Designing a minibinder against a membrane-anchored Synechococcus protein

The target is a membrane-anchored protein, or possibly one domain of it, from an unclassified Synechococcus. The site centres on a mostly hydrophobic helical stretch near its N-terminus and the loop leading into it. The binder has 67 residues and two helices.

Target sequence: MASPSNLSQKGSLPKWRFWLPLLLQLGIVLLIPARQALTLAVGTTIYLQTAPVDPYDLLRGRYVTLGYVVARRSTLEQLPGWLPDLETPGILYLRLAPPEGDPTQPWRAIGVSREMPKDLQPEEKVLRGWFDGQQLKLGIEEFFIPEAIGDALEEDIRRYPKATRAEVKVDPWGKAALVGLWVGEHRY

Starting binder: MLKQIIKNIKIVIKDNKIFYKLMEKAYERGDEEGLERTIELQIGTIFLPPEVIERQNKYLEQELARQ

This is the structural model for those sequences.
């Protein structure tokens, strides 16, 4: 361990004491947005059926919390690969297949596992998340609602409560980024 | 998002400037223990969330003014 006093002998404080911590900390601060940008750049677009967890979130004009059908414990329990030991909170991998016909329809859950599947078909995708015992948290549960679109979104969800889909980018590592919310044919 | 990234960058730059000034003052007065403590505090700051760093900056500005 080098002593700071060795750096102070015979001169002013070295300039690397300014630049090294700055560059390191800037790198850390930019890493999270860069990881999100990576998902957006290399991810494949999929669609997941979703709905607001609390419809009154729309009245607050902030964020709505989204629930995903494929992430519910009741759905996960019915999937190939579900074992009783998966009830313990932890990381789970959700295997998805594309919908038949229209690729903008919700993708189908086809399996669940503790580990990244190694036999994934080219058309399949995987979502990595944290299972808390009731649902799989995927990192896409909050959608920002700008004030300008809140009324229109509320009206559409009220008219078409079961036609809400999340447009999501999924990267090869199972990370997801929420890029849009669709109600019927309207994208928000 | 861009606004938040810019804000976070500003918080970090301010934090770095304050730490450098604190180290510079400790160095100029020959306070090796103060310099070492300041360096250790900066190291402990590297992984803190920006909102925590922002609160720390207010405290550190007061400390800088006292020196």
């Amino acid at each position: 361990m080098a002593s700071p006093s060795n750096l102070s002998q015979k001169g002013s404080l070295p300039k690397w004491r300014f630049w090294l911590p700055l560059l390191l900390q800037l790198g850390i601060v930019l890493l999270i947005p860069a990881r999100q940008a990576l998902t957006l750049a290399v991810g494949t677009t999929i669609y997941l059926q979703t709905a607001p967890v609390d419809p009154y979130d729309l009245l607050r004009g902030r964020y709505v919390t989204l629930g995903y059908v494929v992430a519910r414990r009741s759905t996960l329990e019915q999937l190939p690969g579900w074992l009783p030991d998966l009830e313990t909170p932890g990381i789970l991998y959700l295997r998805l297949a594309p919908p038949e016909g229209d690729p903008t329809q919700p993708w189908r859950a086809i399996g669940v596992s503790r580990e990244m599947p190694k036999d994934l078909q080219p058309e399949e995708k995987v979502l990595r998340g944290w299972f808390d015992g009731q649902q799989l948290k995927l990192g896409i549960e909050e959608f920002f609602i700008p004030e300008a679109i809140g009324d229109a979104l509320e009206e559409d969800i009220r008219r078409y409560p079961k036609a809400t889909r999340a447009e999501v980018k999924v990267d090869p590592w199972g990370k997801a980024a929420l890029v849009g919310l669709w109600v019927g044919e309207h994208r928000y | 998002m861009l606004k938040q990234i810019i804000k976070n960058i500003k918080i970090v730059i301010k934090d770095n400037k304050i730490f450098y000034k604190l180290m510079e003052k400790a160095y100029e007065r020959g306070d090796e223990e103060g310099l070492e403590r300041t360096i250790e505090l900066q190291i402990g700051t590297i992984f803190l969330p920006p909102e925590v760093i922002e609160r720390q900056n207010k405290y550190l500005e007061q400390e800088l003014a006292r020196q």

However plausible they look, all the structures and binding effects here are computed, not measured. Each round makes one mutation in the working design, meaning the best binder so far, and is compared with it.

Round 1 is I39E, in the binder's second helix, where I39 packs against target R17. Probably, the mutation leaves the binder holding the target less tightly, and it is dropped. The variant has no reliable pose. Glutamate beside arginine sounds attractive, but isoleucine may be serving as a nonpolar rest for the arginine's long carbon chain.

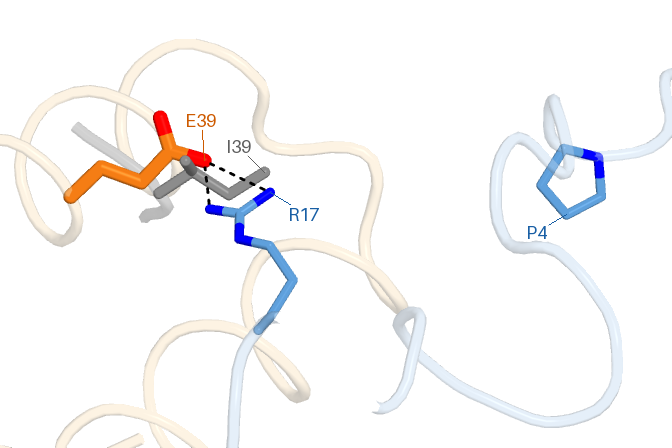
I39E beside target P4 and R17, with the old side chain gray, the new one orange and target residues blue. Here and below, any dashes link polar atoms that lie close in one sampled model; the text goes by what most predictions agree on, which may be fewer bonds.

Round 2 is Y27E, in the first helix. Y27 starts out against the target's N-terminal stretch at L7, G11, S12 and L13. The change is predicted to decrease affinity, so Y27 stays. Again no convincing pose emerges, presumably because a smaller, charged side chain cannot replace a broad ring lying on the loop.

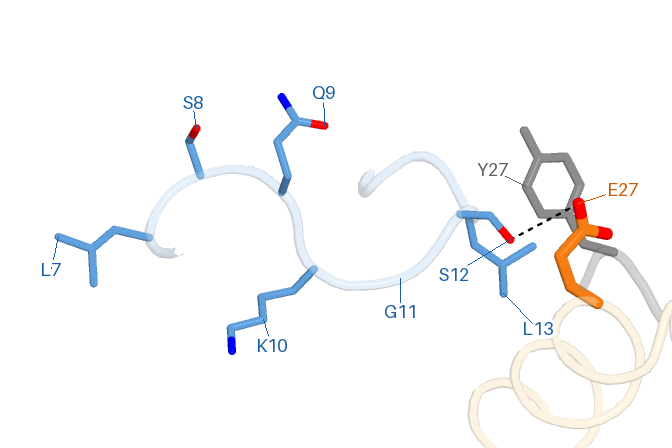
Y27E with target residues L7 through L13.

Round 3 is E61I, near the end of the second helix, where E61 has no lasting target contact. The variant is predicted to perform far better and becomes the working design. I61 packs on target Q36 and L40, and the pose shifts. Binder N8 gains target V29 and binder I53 gains I32 and P33, while binder N16, I46 and F47 lose their packing on F18, L24 and I28, respectively. Removing a charge probably lets this end settle against L40, though the gain may be spread across the rearranged interface.

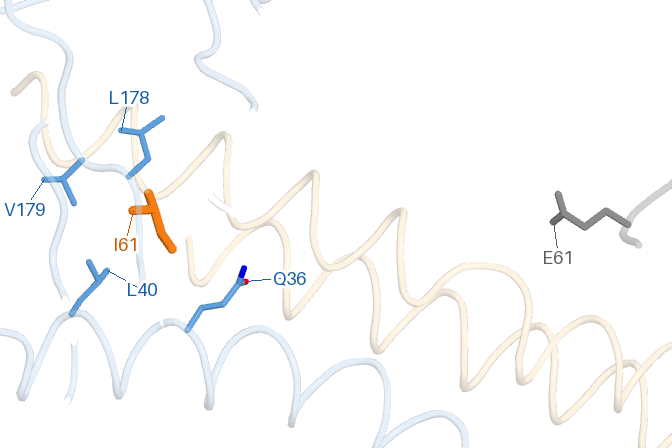
E61I with target Q36, L40, L178 and V179, the old binder laid onto the new pose.

Round 4 is I5T, early in the first helix, where I5 rests on target P33. This is likely a major setback, and I5 is kept. Threonine only grazes target V29, L30 and P33. The pose moves, restoring the packing lost in round 3 but pulling binder I53 and E54 off target I32. Isoleucine's nonpolar bulk seems to hold this end in register.

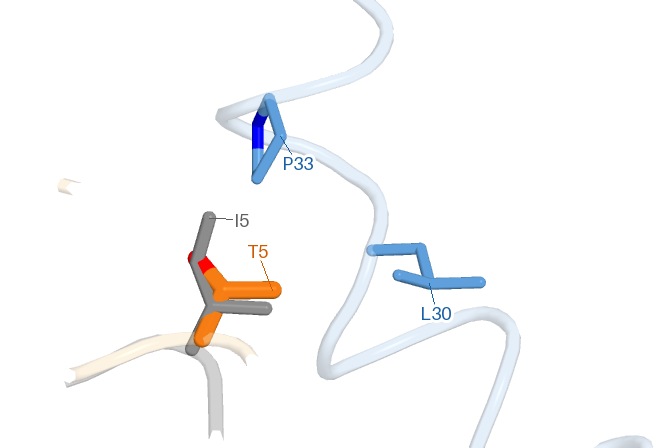
I5T near target L30 and P33.

Round 5 is P49Q. Binder P49, in the second helix, makes no consistent contact with the target. Given glutamine here, the binder will likely bind much better, and the mutation joins E61I in the working design. Q49 packs on target Q25 and I28, and binder I46 regains L24. The longer side chain plausibly bridges a gap, and losing a proline may also relax the helix.

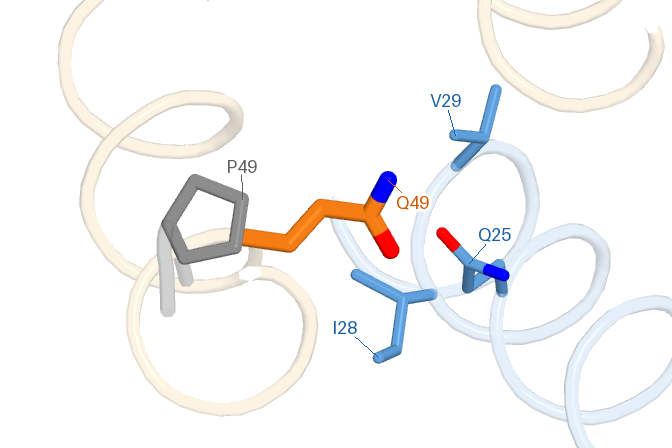
P49Q with target Q25, I28 and V29.

Round 6 is N16Y, in the first helix. N16 hydrogen bonds to the backbone of target F18 and L22 and packs on L22. The mutation probably leaves binding far weaker and is discarded. Tyrosine packs on target P21, L22 and Q25 and hydrogen bonds to Q25, but the backbone bonds disappear. Binder N8 also loses V29, and M23 and I39 lose R17. The ring's new contacts apparently cannot repay the loss of a small, well-placed amide.

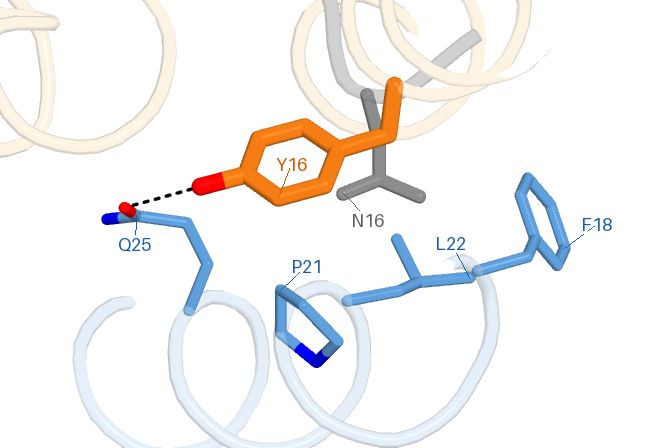
N16Y among target F18, P21, L22 and Q25.

Round 7 is Y59I. In the working design, Y59 on the second helix packs on F144, in a target strand. The change does not appreciably alter predicted affinity, so Y59 remains. Isoleucine also reaches F144, suggesting that nonpolar contact is enough here without an aromatic ring.

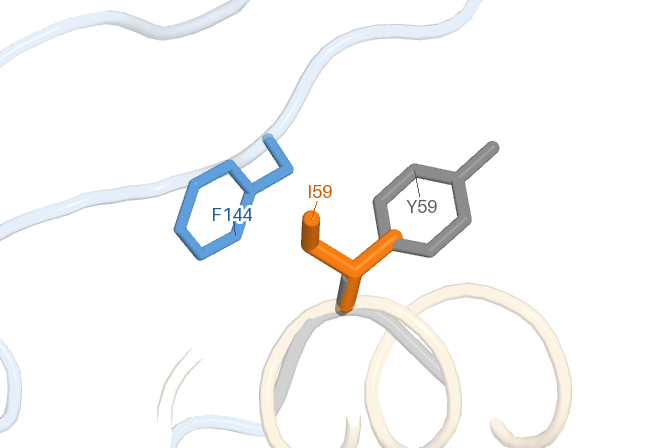
Y59I next to target F144.

Round 8 is I9E, at a first-helix position that packs on target L26. The variant is expected to perform far worse than the working design and is set aside. It yields no trustworthy pose. The likely problem is the cost of stripping water from a carboxylate to press it against a greasy helix.

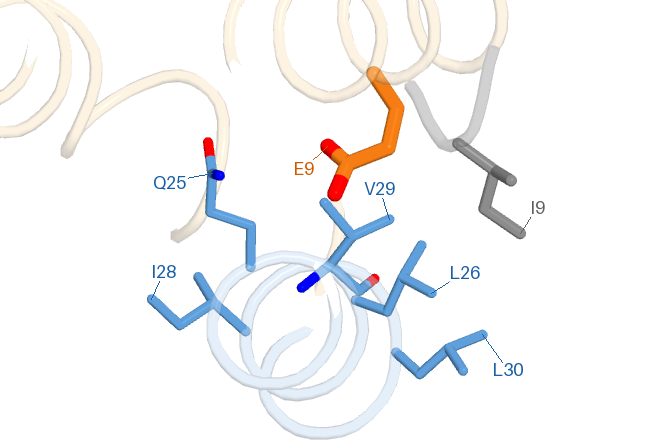
I9E, laid onto the earlier design's pose, with target Q25, L26, I28, V29 and L30.

Round 9 is N57I, in the second helix. N57 packs on target P33 and Q36 and hydrogen bonds to Q36. For binding this is likely a wash, and it is not carried forward. Isoleucine keeps both packing partners without the hydrogen bond. Elsewhere, binder Q49 gains a bond to Q25 but loses I28, binder I61 picks up Q36, and binder V12 loses L26. These small trades may simply cancel.

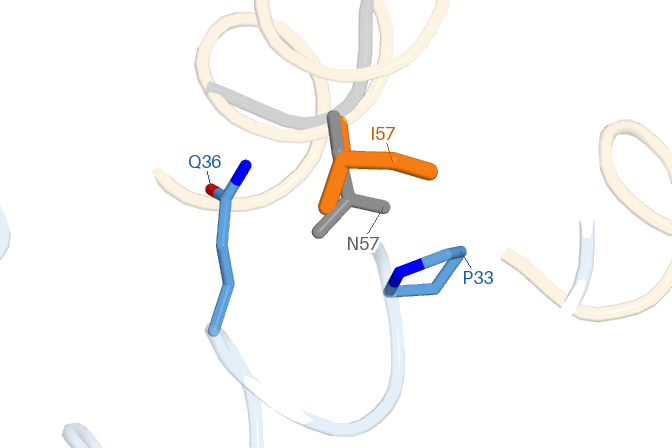
N57I against target P33 and Q36.

Round 10 is P50I. Binder P50 sits against I28 and I32 on the target helix. With isoleucine there, the binder will likely bind about the same, so proline stays. I50 touches only I28, and several other contacts reshuffle. Unlike at position 49, replacing this proline brings no evident gain, perhaps because it already packs usefully.

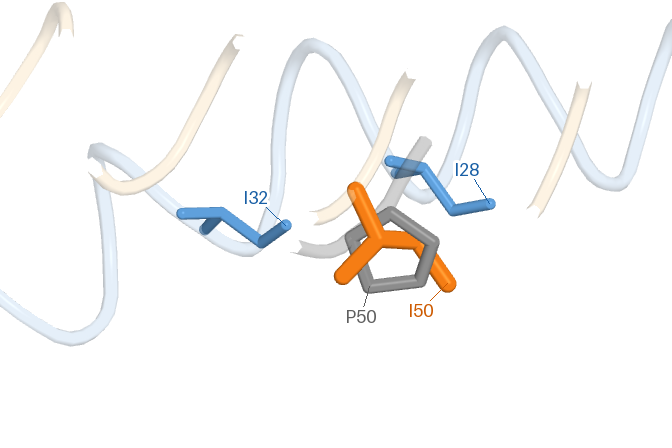
P50I beside target I28 and I32.

Round 11 is E32D, near the start of the second helix, where E32 has no regular target partner. The mutation probably leaves binding just as tight, and it is not adopted. Aspartate forms a salt bridge with target K10. A charge pair at the edge of an interface competes with water, which may be why it adds so little.

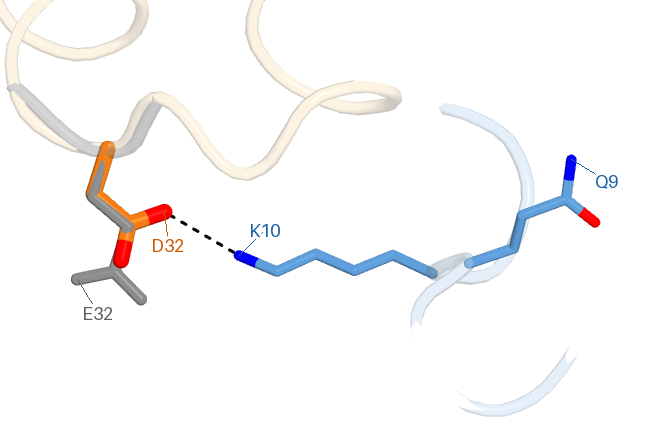
E32D near target Q9 and K10.

Round 12 is I61T, revisiting the binder isoleucine that packs on target L40. Predicted affinity is essentially unchanged, and I61 is retained. Threonine still packs on L40 and hydrogen bonds to Q36, which binder N57 lets go. Since both residues serve, the gain in round 3 probably reflects having an uncharged, branched side chain here more than maximum hydrophobicity.

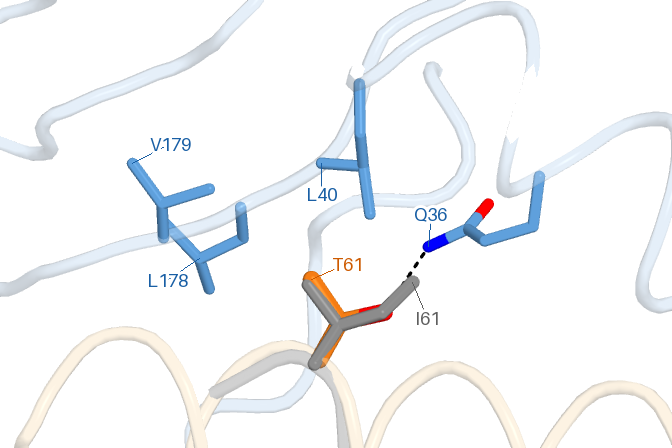
I61T with target Q36, L40, L178 and V179.

Round 13 is P50Y, another substitution of the binder proline lying on target I28 and I32. The variant is predicted to perform on par with the working design, which stays as it is. Tyrosine covers both isoleucines, while contacts elsewhere come and go. With proline, isoleucine and tyrosine all accepted, this spot appears tolerant of size.

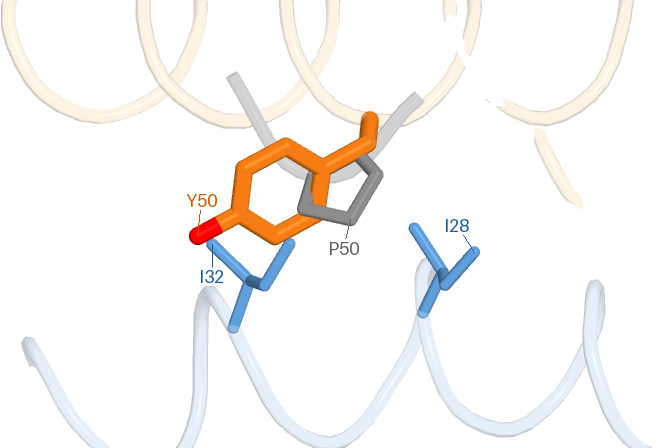
P50Y beside target I28 and I32.

Round 14 is N16V, replacing the binder asparagine that bonds to the backbone of target F18 and L22. It is likely a severe setback, and N16 stays. Valine packs on target F18, P21 and L22, but the pose shifts. Binder F47 gains I28, while binder N8, I46 and Q49 lose V29, P21 and Q25, respectively. Small valine and large tyrosine both give up the backbone hydrogen bonds, which points to those bonds as what matters.

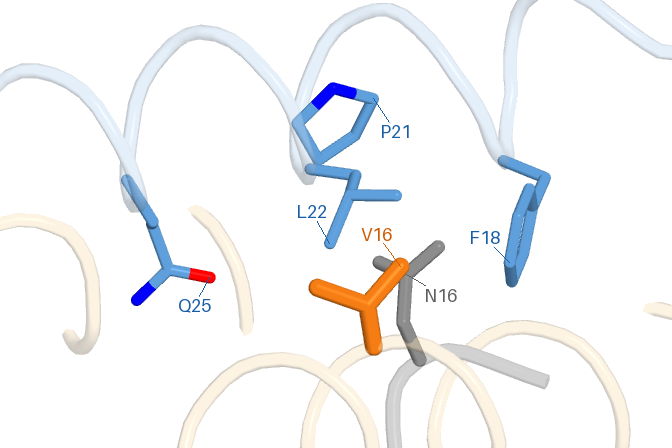
N16V with target F18, P21, L22 and Q25, the old binder laid onto the new pose.

Round 15 is R55I, in the second helix. R55 forms a salt bridge with target E142 and packs on F144. Given this mutation, the binder will likely bind no differently, so R55 remains. Isoleucine keeps the F144 contact, and binder K58 takes over the salt bridge, which may cushion the loss. Binder E54 also comes off I32.

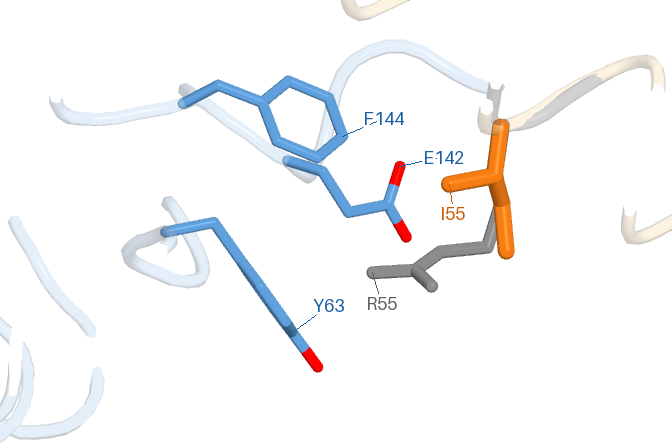
R55I near target Y63, E142 and F144.

Round 16 is Q62F, late in the second helix. Q62 hydrogen bonds to the backbone of target E142 and F144 and packs on F143, F144 and L178. The mutation probably leaves binding much weaker and is rejected. Phenylalanine packs on F143 and V179 but cannot make those bonds. Binder R66 also loses its bond to the F144 backbone, and binder N16 its bond to L22. As at position 16, an amide that satisfies the target's backbone seems worth more than added hydrophobic surface.

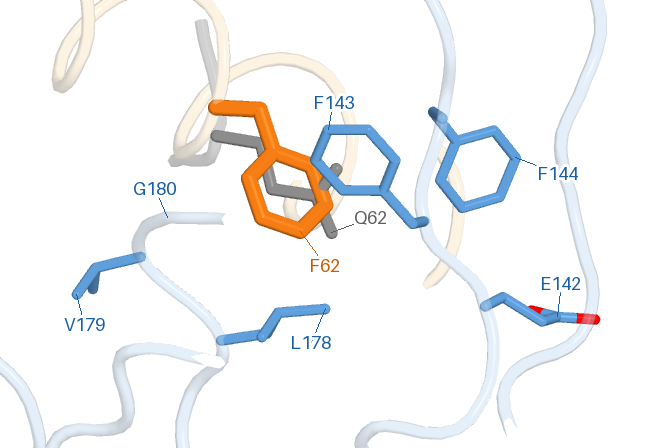
Q62F with target E142, F143, F144, L178, V179 and G180.

The best design overall carries E61I and P49Q. It is predicted to bind far better than the starting binder, with a confidently modelled interface.

Final binder: MLKQIIKNIKIVIKDNKIFYKLMEKAYERGDEEGLERTIELQIGTIFLQPEVIERQNKYLIQELARQ

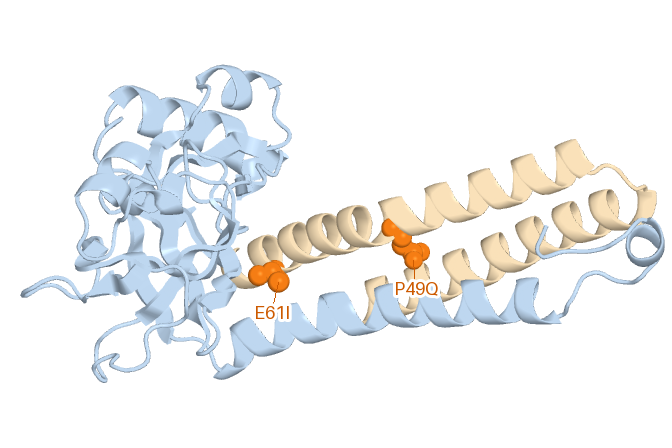
The final complex, with the target pale blue, the binder pale orange and the side chains that differ from the start as orange spheres.

For this target, the predictions favor nonpolar packing along its helix and the preceding loop: binder I5 on P33, I9 on L26, Y27 on S12 and L13, and I39 on R17. They also favor amides where target backbone is available, with binder N16 bonding to F18 and L22, and Q62 to E142 and F144. Binder position 49 does better with glutamine reaching Q25 and I28, and position 61 with isoleucine or threonine against L40. Binder positions 32, 50, 55, 57 and 59 tolerate the substitutions tried, without a predicted gain. Avoid glutamate at 9, 27, 39 and 61, threonine at 5, and trading the backbone bonds at 16 or 62 for hydrophobic contact.